Reading mutants of a binder for a MerR family transcriptional regulator

The target is a MerR family transcriptional regulator from Solirubrobacter, and the sequence shown may be one domain of it.

Target sequence: MRIGELARAAGTTPRTVRYYEEIGLLPGSDERAAGSHREYGSDDVARVRELLRLKQMLGLTLDELKVVMHGEDERARRRREYHETSDPAERHRLLEAAQAHTDSLLAIVGRRKDELETFEAELNERRQRLAHLLRERVV
Starting binder sequence: VSEEERRRLREEIERIDEEILRVQREGRQYRQRINRFFTRLIFRALARGGSPAEIQRLYRMQQSILRAGKRAVDRAVAPLERRRARVAARL

Modelled complex:
Amino acid sequence: MRIGELARAAGTTPRTVRYYEEIGLLPGSDERAAGSHREYGSDDVARVRELLRLKQMLGLTLDELKVVMHGEDERARRRREYHETSDPAERHRLLEAAQAHTDSLLAIVGRRKDELETFEAELNERRQRLAHLLRERVV
Amino acid sequence: VSEEERRRLREEIERIDEEILRVQREGRQYRQRINRFFTRLIFRALARGGSPAEIQRLYRMQQSILRAGKRAVDRAVAPLERRRARVAARL
């Protein structure tokens, strides 16, 4: 499929897809694949959907999204390695890396929760002001 | 209790509630600054290939500071809540 079809299938715009590709977030986005037009598959749709979901859910900048996606790709790799090795020392190191990755995501989630809690507090203050004005009948 | 005293007591409750909200807002702002600071440090460590041990130390330090900040807010609010309850009991 072409970039327009990919963008529609992922629920975004061709501009966003191009930008993700330019900054290296799509597999096979290496400079050597820069023909005059590119064809995409279902794996590209899944990748763009995941990028959009994480960016929105965690409130990430594009630089932060790159770091998070690298960590998620490494998590998948480490999970496979854990199931393939029987070396207790290697298993322990893989679990430590998984724990550190999880903690980094929890820190990001904590930042996002604070942003939402702050906005909720602002909305509650607005609601109190409106209730006061409605009692006063400011006419 | 007279109507005048009842009015004064309600005004005192409003002042106490305003102070509680102020303390809670300051606590939220502090927590937000701590979370932003440590998230930035964690992102920089991840970007430069920081060890699992470094990431864990940053996360634990962040959590320790957040817990201390929550305790400070709770200590500041508790006496205000007790005073509010005493005033409310006279209404």

All the structures and binding results described here are computed by models; none has been measured.

Mutant 1 carries two edits to the starting design, which is the first incumbent: glutamine in place of Thr39, on the binder's helix 1, and glycine in place of Pro52, on its helix 2. Thr39 rests against the target's Arg111, and Pro52 against the target's Ala97. What happens when both change?

Prediction: the mutant is far inferior by the score, and the incumbent stays. The model finds no placement it trusts, so there are no new contacts to read. One likely factor is that glycine has no side chain to offer Ala97, but the two edits can't be separated.

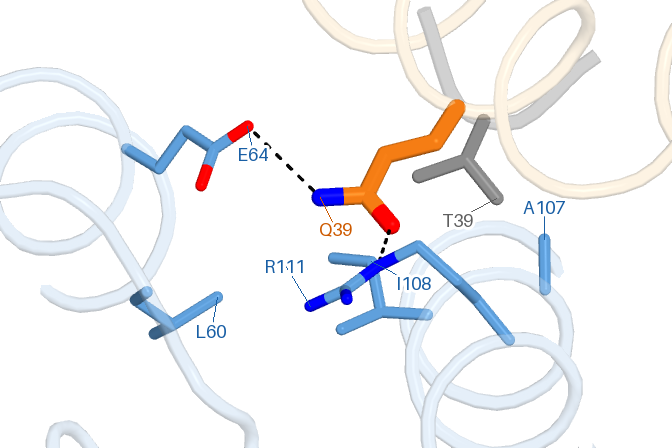
Close-up of glutamine (orange) in place of the binder's Thr39 (gray), with target residues including Ala107, Ile108 and Arg111 in blue. Dashes in these pictures mark polar contacts in a single prediction; the text counts only contacts that most of the models share.

Mutant 2 has histidine in place of Phe43 and glycine in place of Leu46, both on helix 1, plus valine in place of Ile55 on helix 2. Phe43 touches the target's Glu64, Val67, Val68 and Ile108; Leu46 also meets Val67, and Ile55 meets Ala100. Does the binder tolerate all three?

Prediction: binding is greatly reduced, and the incumbent is kept. No reliable pose comes back. Histidine is more polar than phenylalanine and glycine lacks a side chain, so the likely loss is greasy surface facing the two valines.

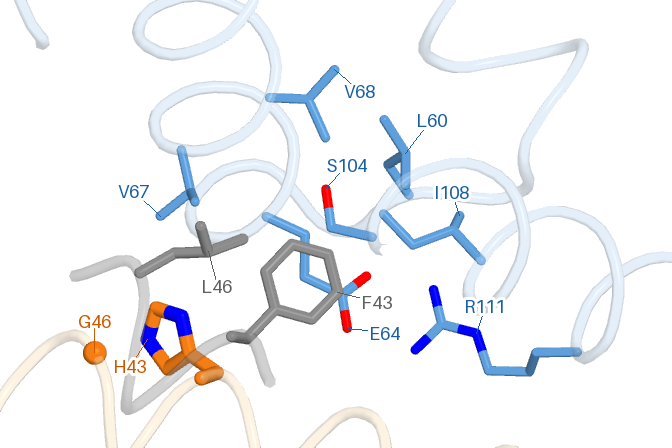
Close-up of histidine in place of Phe43 and glycine in place of Leu46, laid onto the earlier design's pose, with target residues including Glu64, Val67, Val68 and Ile108.

Mutant 3 pairs glutamine in place of Ile42 with leucine in place of Phe43. These neighbors on helix 1 face different residues: Ile42 touches the target's Ser104, while Phe43 reaches Glu64, Val67, Val68 and Ile108. How does the pair fare?

Prediction: the pair is expected to bind much worse, so neither edit is carried forward. The model gives no dependable view of the new side chains. Glutamine swaps a greasy side chain for a polar one, which may be part of the cost.

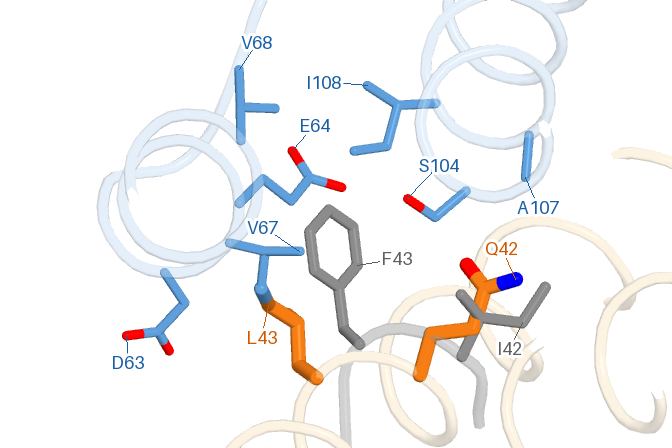
Close-up of glutamine in place of Ile42 and leucine in place of Phe43, with target residues including Glu64, Val67, Val68, Ser104 and Ile108.

Mutant 4 changes leucine in place of Arg28 on helix 1, and asparagine in place of Tyr59 and isoleucine in place of Gln62 on helix 2. Arg28 lies against the target's Ala121. Tyr59 touches Asp103, Leu106 and Ala107, and Gln62 only grazes Ala107. Is the trio helpful, harmless or harmful?

Prediction: it is predicted to be very harmful, and the incumbent stands. The interface can't be placed with confidence. Asparagine has neither the ring nor the hydroxyl of tyrosine, a plausible reason, though the other two edits may share the blame.

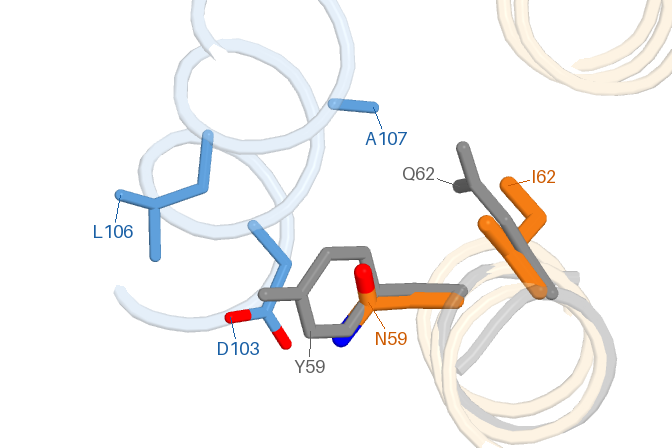
Close-up of asparagine in place of Tyr59 and isoleucine in place of Gln62, laid onto the earlier design's pose, with the target's Asp103, Leu106 and Ala107.

Mutant 5 puts isoleucine in place of Thr39 and leucine in place of Phe43. Thr39 sits against the target's Arg111, and Phe43 against Glu64, Val67, Val68 and Ile108. Both edits leave greasy side chains on helix 1. Does that keep the interface?

Prediction: the two together are predicted to weaken binding severely, and the incumbent remains. The modelled pose is too uncertain to show what replaces the old contacts. Nothing in them explains so large a drop.

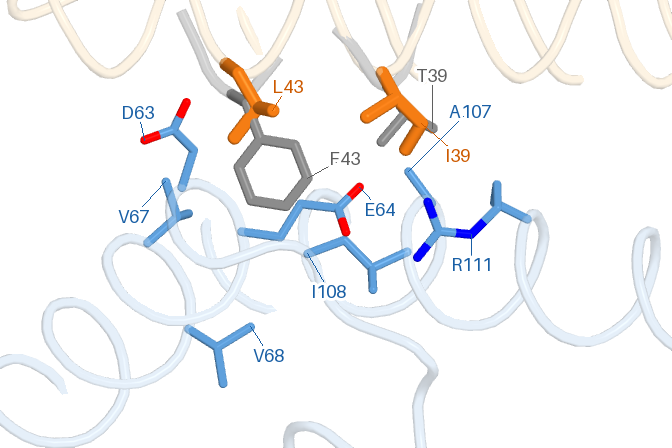
Close-up of isoleucine in place of Thr39 and leucine in place of Phe43, with target residues including Glu64, Val67, Ile108 and Arg111.

Mutant 6 has leucine in place of Arg31 on helix 1 and phenylalanine in place of Tyr59 on helix 2. Arg31 forms salt bridges with the target's Asp114 and Glu117. Tyr59 touches Asp103, Leu106 and Ala107. Can the binder spare the charge and the hydroxyl?

Prediction: the mutant is predicted to bind far worse, so the incumbent holds its place. Again the model commits to no pose. Leucine carries no charge to answer two acidic residues, which is the likelier reason, though the tyrosine edit isn't cleared.

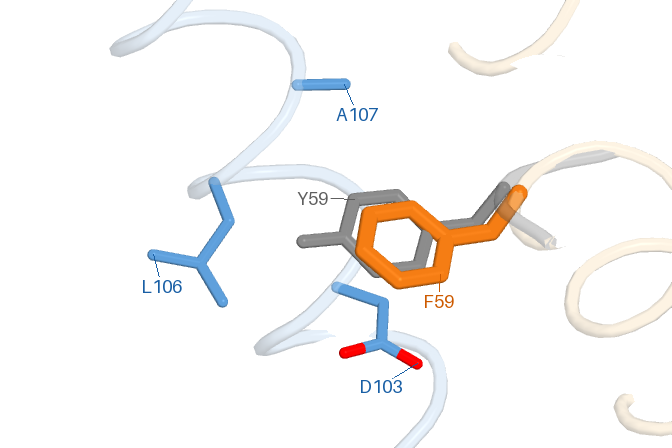
Close-up of phenylalanine in place of Tyr59, laid onto the earlier design's pose, with the target's Asp103, Leu106 and Ala107.

Mutant 7 combines valine in place of Leu46 with methionine in place of Tyr59. Leu46, on helix 1, meets the target's Val67; Tyr59, on helix 2, meets Asp103, Leu106 and Ala107. Will these two greasy replacements serve as well?

Prediction: binding is sharply reduced, and the incumbent is unchanged. The new contacts can't be read from an unsure pose. Valine is smaller than leucine and methionine has no aromatic ring, so poorer filling at either site is a possible cause.

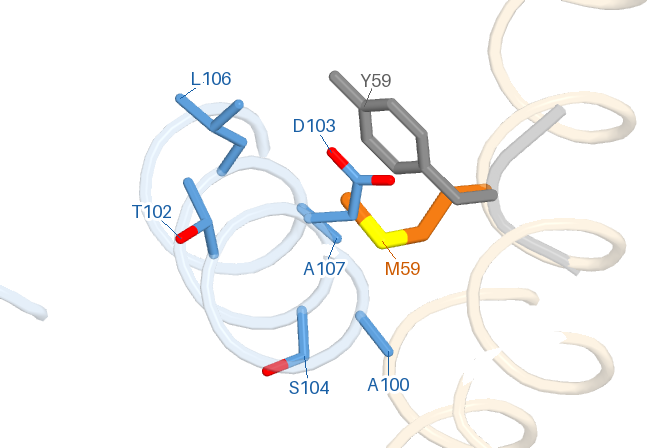
Close-up of methionine in place of Tyr59, laid onto the earlier design's pose, with target residues including Asp103, Leu106 and Ala107.

Mutant 8 places tyrosine in place of Asn35 and leucine in place of Phe43, both on helix 1. Asn35 makes only glancing contact with the target's Gly110, Arg111 and Asp114, while Phe43 touches Glu64, Val67, Val68 and Ile108. What does the pair do?

Prediction: it is far inferior by the score, and both edits are dropped. No confident arrangement emerges. Tyrosine is much bulkier than asparagine and may not fit there, but leucine at position 43 changes too, so the cause stays open.

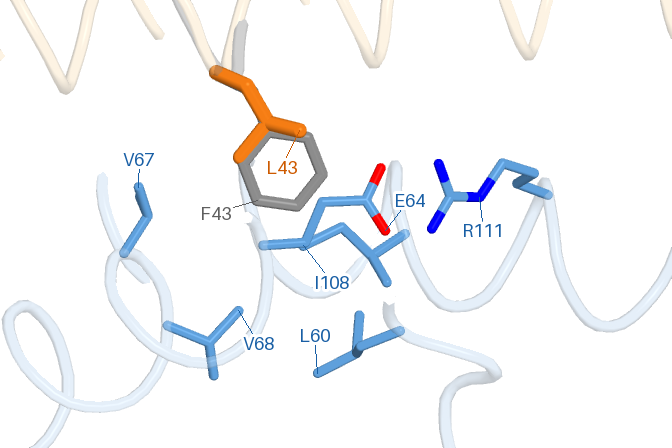
Close-up of leucine in place of Phe43, laid onto the earlier design's pose, with target residues including Glu64, Val67, Val68 and Ile108.

Mutant 9 has arginine in place of Gln32 on helix 1 and leucine in place of Ile55 on helix 2. Gln32 lies at the edge of contact with the target's Asp114, Glu115 and Thr118, and Ile55 rests on Ala100. Does a positive charge beside two acidic residues pay off?

Prediction: the mutant is predicted to be very harmful to binding, and the incumbent stays. The model can't settle the pose. Charge alone would suggest a gain, and leucine is close to isoleucine in size, so the contacts leave this result unexplained.

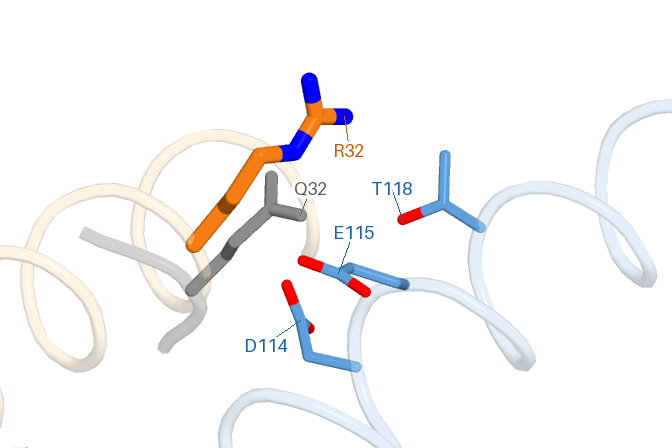
Close-up of arginine in place of Gln32, with the target's Asp114, Glu115 and Thr118.

Mutant 10 carries asparagine in place of Leu21 and arginine in place of Asn35, both on helix 1. Leu21 barely reaches the target's Gln128; Asn35 has only light contact with Gly110, Arg111 and Asp114. Do these edits add anything?

Prediction: binding is improved, and this mutant becomes the incumbent, carrying Asn21 and Arg35 forward. Asn21 now hydrogen-bonds to the target's Gln128 and touches Glu125, while Arg35 lies against Gly110 and Asp114. Elsewhere, the binder's Glu14 gains a hydrogen bond to His132 and its Gln32 one to Thr118. Polar and charged side chains probably suit these polar neighbors better.

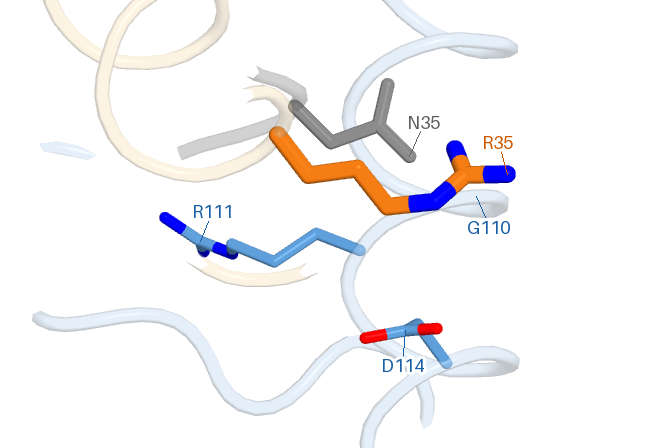
Close-up of arginine in place of Asn35, with the target's Gly110, Arg111 and Asp114.

Mutant 11 has serine in place of Gln32 and tyrosine in place of Phe43. In the new incumbent, Gln32 hydrogen-bonds to the target's Thr118, and Phe43 still touches Glu64, Val67, Val68 and Ile108. Are the shorter side chain and the added hydroxyl acceptable?

Prediction: together they are predicted to weaken binding greatly, so the incumbent is retained. No trustworthy pose shows the new contacts. Serine is shorter than glutamine and may not reach Thr118, though tyrosine could equally be at fault.

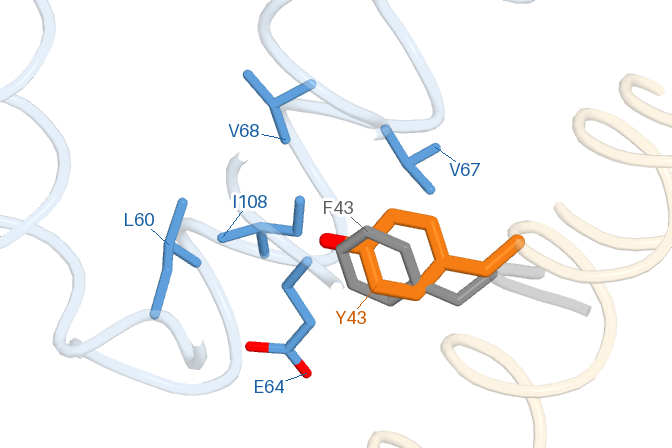
Close-up of tyrosine in place of Phe43, with target residues including Glu64, Val67, Val68 and Ile108.

Mutant 12 puts aspartate in place of Glu14 and leucine in place of Arg28, both on helix 1. Glu14 hydrogen-bonds to the target's His132. Arg28 touches Ala121 and forms a salt bridge with Glu125. What follows when one acid is shortened and one positive charge removed?

Prediction: binding is about unchanged, and the incumbent stays. Asp14 now forms a salt bridge with the target's Arg135, and Leu28 lies against Glu117. The binder's Arg35 also gains a salt bridge with Asp114. These new charge pairs may offset the one lost at position 28.

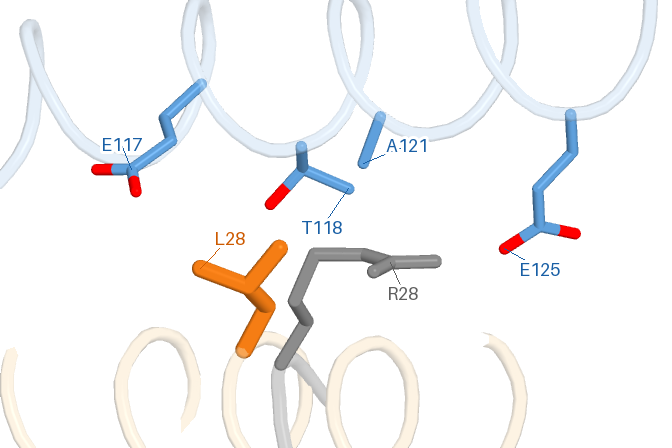
Close-up of leucine in place of Arg28, with the target's Glu117, Thr118, Ala121 and Glu125.

Mutant 13 makes three edits on helix 1: alanine in place of Arg10, methionine in place of Glu14 and alanine in place of Ile42. Arg10 has no steady contact with the target. Glu14 hydrogen-bonds to His132, and Ile42 touches Ser104. Can all three be given up?

Prediction: the mutant is predicted to bind far worse, and the incumbent is kept. Its pose is too doubtful to interpret. Methionine can't supply the charge of Glu14 and alanine is much smaller than isoleucine; either loss could matter.

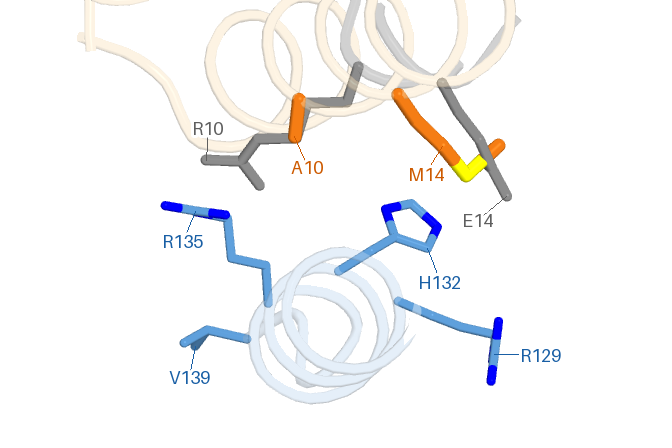
Close-up of alanine in place of Arg10 and methionine in place of Glu14, with target residues including His132 and Arg135.

Mutant 14 has aspartate in place of Glu14 and valine in place of Asp17 on helix 1, with alanine in place of Pro52 on helix 2. Glu14 bonds to the target's His132, Asp17 touches Gln128, and Pro52 touches Ala97. How much do these contacts count?

Prediction: the trio is inferior by the score, and the incumbent stands. Asp14 and Val17 now just skim His132 and Gln128, and Ala52 touches Glu96 instead of Ala97. Arg35 gains a salt bridge with Asp114, which isn't enough. Smaller side chains at positions 14 and 52 probably make for thinner contact.

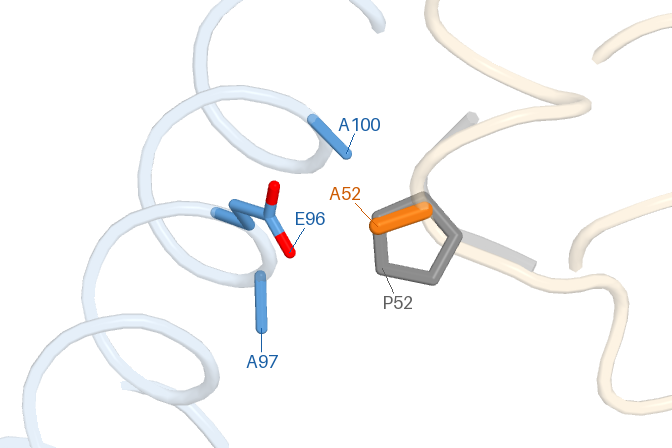
Close-up of alanine in place of Pro52, with the target's Glu96, Ala97 and Ala100.

Mutant 15 carries isoleucine in place of Asn21 and leucine in place of Phe43. Asn21 touches the target's Glu125 and hydrogen-bonds to Gln128; Phe43 meets Glu64, Val67, Val68 and Ile108. Will two greasy side chains hold the same ground?

Prediction: binding is reduced, so the incumbent remains. Ile21 keeps Glu125 but loses the hydrogen bond, and Leu43 keeps all its contacts except Val68. The binder's Arg35 now touches Arg111, and Thr39 touches Ile108 and hydrogen-bonds to the backbone of Ala107. Isoleucine's side chain can't hydrogen-bond, a likely part of the loss.

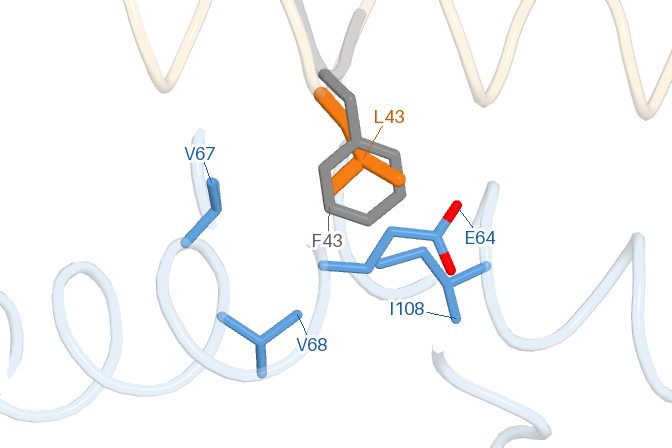
Close-up of leucine in place of Phe43, with the target's Glu64, Val67, Val68 and Ile108.

Mutant 16 has valine in place of Arg10 and valine in place of Phe43, both on helix 1. Arg10 makes no steady contact with the target, whereas Phe43 touches Glu64, Val67, Val68 and Ile108. What does a much smaller side chain at position 43 cost?

Prediction: the pair is predicted to be harmless, with binding about the same, and the incumbent stays. Val43 touches only Glu64, and Val10 still has no steady partner. Thr39 gains a hydrogen bond to the backbone of the target's Ala107, which may make up some of the loss.

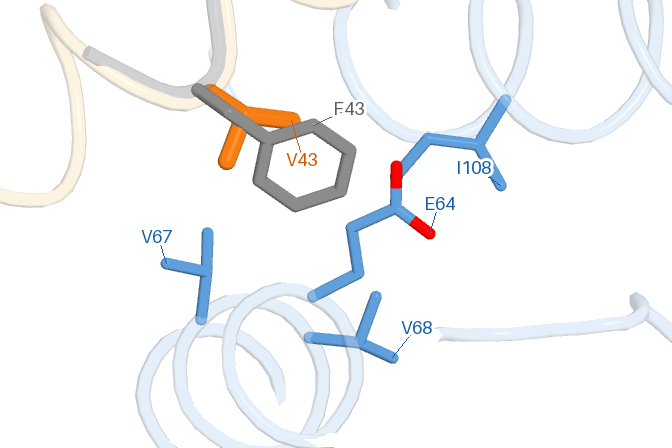
Close-up of valine in place of Phe43, with the target's Glu64, Val67, Val68 and Ile108.

Mutant 17 puts tryptophan in place of Arg10 and lysine in place of Arg31. Arg10 has no steady contact, while Arg31 forms a salt bridge with the target's Asp114. Is there something to gain at either end of helix 1?

Prediction: the mutant is superior by the score and becomes the incumbent, with Trp10 and Lys31 carried forward. Trp10 now lies against the target's Arg135, and Lys31 forms salt bridges with both Asp114 and Glu117. Arg35 also pairs with Asp114 and Thr39 touches Ile108, though Glu14 loses its hydrogen bond to His132. Lysine keeps the positive charge those acids favor, and tryptophan adds a large surface.

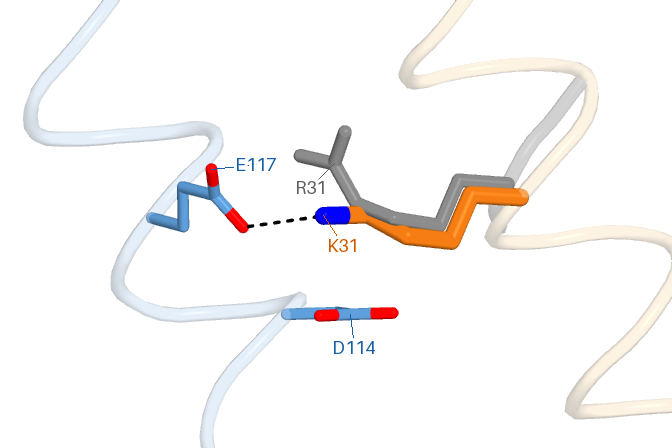
Close-up of lysine in place of Arg31, with the target's Asp114 and Glu117.

Mutant 18 has isoleucine in place of Thr39 on helix 1, with valine in place of Ile55 and methionine in place of Gln62 on helix 2. Thr39 touches the target's Ile108 and Arg111, Ile55 touches Ala100, and Gln62 just brushes Ala107. Does more greasy surface help here?

Prediction: the trio is predicted to strengthen binding, and it replaces the incumbent, carrying all three edits forward. Ile39 adds Ala107 to its contacts, Met62 now rests firmly on Ala107, and Val55 keeps Ala100. The binder's Gln32, Arg35 and Phe43 gain contacts with Asp114, Arg111 and Ser104, while Lys31 keeps its salt bridges but no longer lies against Asp114. Extra greasy contact around Ala107 is the likely reason.

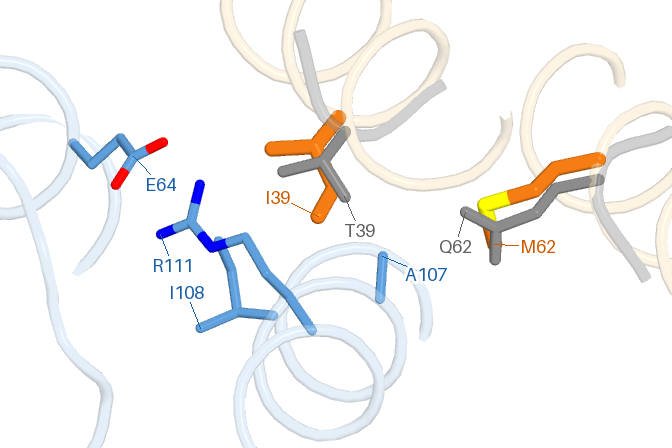
Close-up of isoleucine in place of Thr39 and methionine in place of Gln62, with the target's Glu64, Ala107, Ile108 and Arg111.

Mutant 18 is the overall best, predicted to bind far better than the starting design. It differs from the start by Trp10, Asn21, Lys31, Arg35, Ile39, Val55 and Met62.

Final binder sequence: VSEEERRRLWEEIERIDEEINRVQREGRQYKQRIRRFFIRLIFRALARGGSPAEVQRLYRMMQSILRAGKRAVDRAVAPLERRRARVAARL

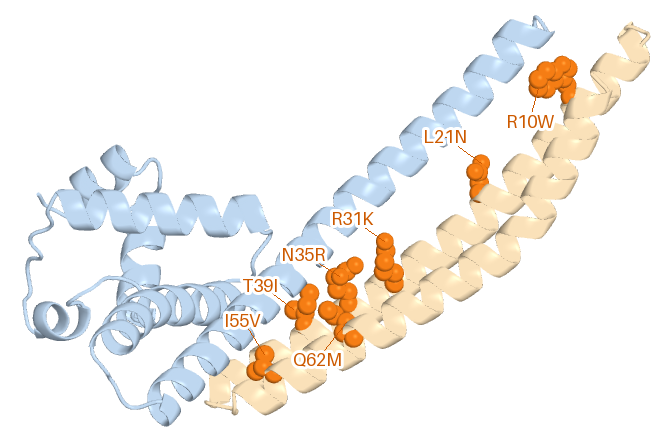
The whole final complex, with the target in pale blue, the binder in pale orange, and the side chains that differ from the start as orange spheres.

What does this target want from a binder? The predictions favor positive charge on helix 1 facing Asp114 and Glu117: lysine at position 31 and arginine at position 35 both sit in the best design, while leucine at 31 falls far behind in company. Arg28 looks less essential, since leucine there is once neutral alongside Asp14. Toward Gln128 and Thr118, polar side chains are favored, with asparagine at 21 and glutamine at 32. At position 10, tryptophan finds Arg135.

Around Val67, Ser104, Ala107 and Ile108, the predictions favor greasy side chains: isoleucine at 39 and 42, phenylalanine at 43, leucine at 46 and methionine at 62. Phe43 deserves caution, because valine there is neutral beside Val10, although histidine, leucine and tyrosine all appear in losing mutants. Ile39 also needs the right company, since it fails beside Leu43. On helix 2, keep Tyr59 against Asp103, Leu106 and Ala107; asparagine, phenylalanine and methionine there all come with large predicted losses. Pro52 is also best left alone, and valine at 55 works in the best design.

What to avoid is removing charge at 31, putting glycine or a polar side chain in the greasy patch, or trimming Ile42. Every edit was made alongside others, so these are leanings, not proven single effects.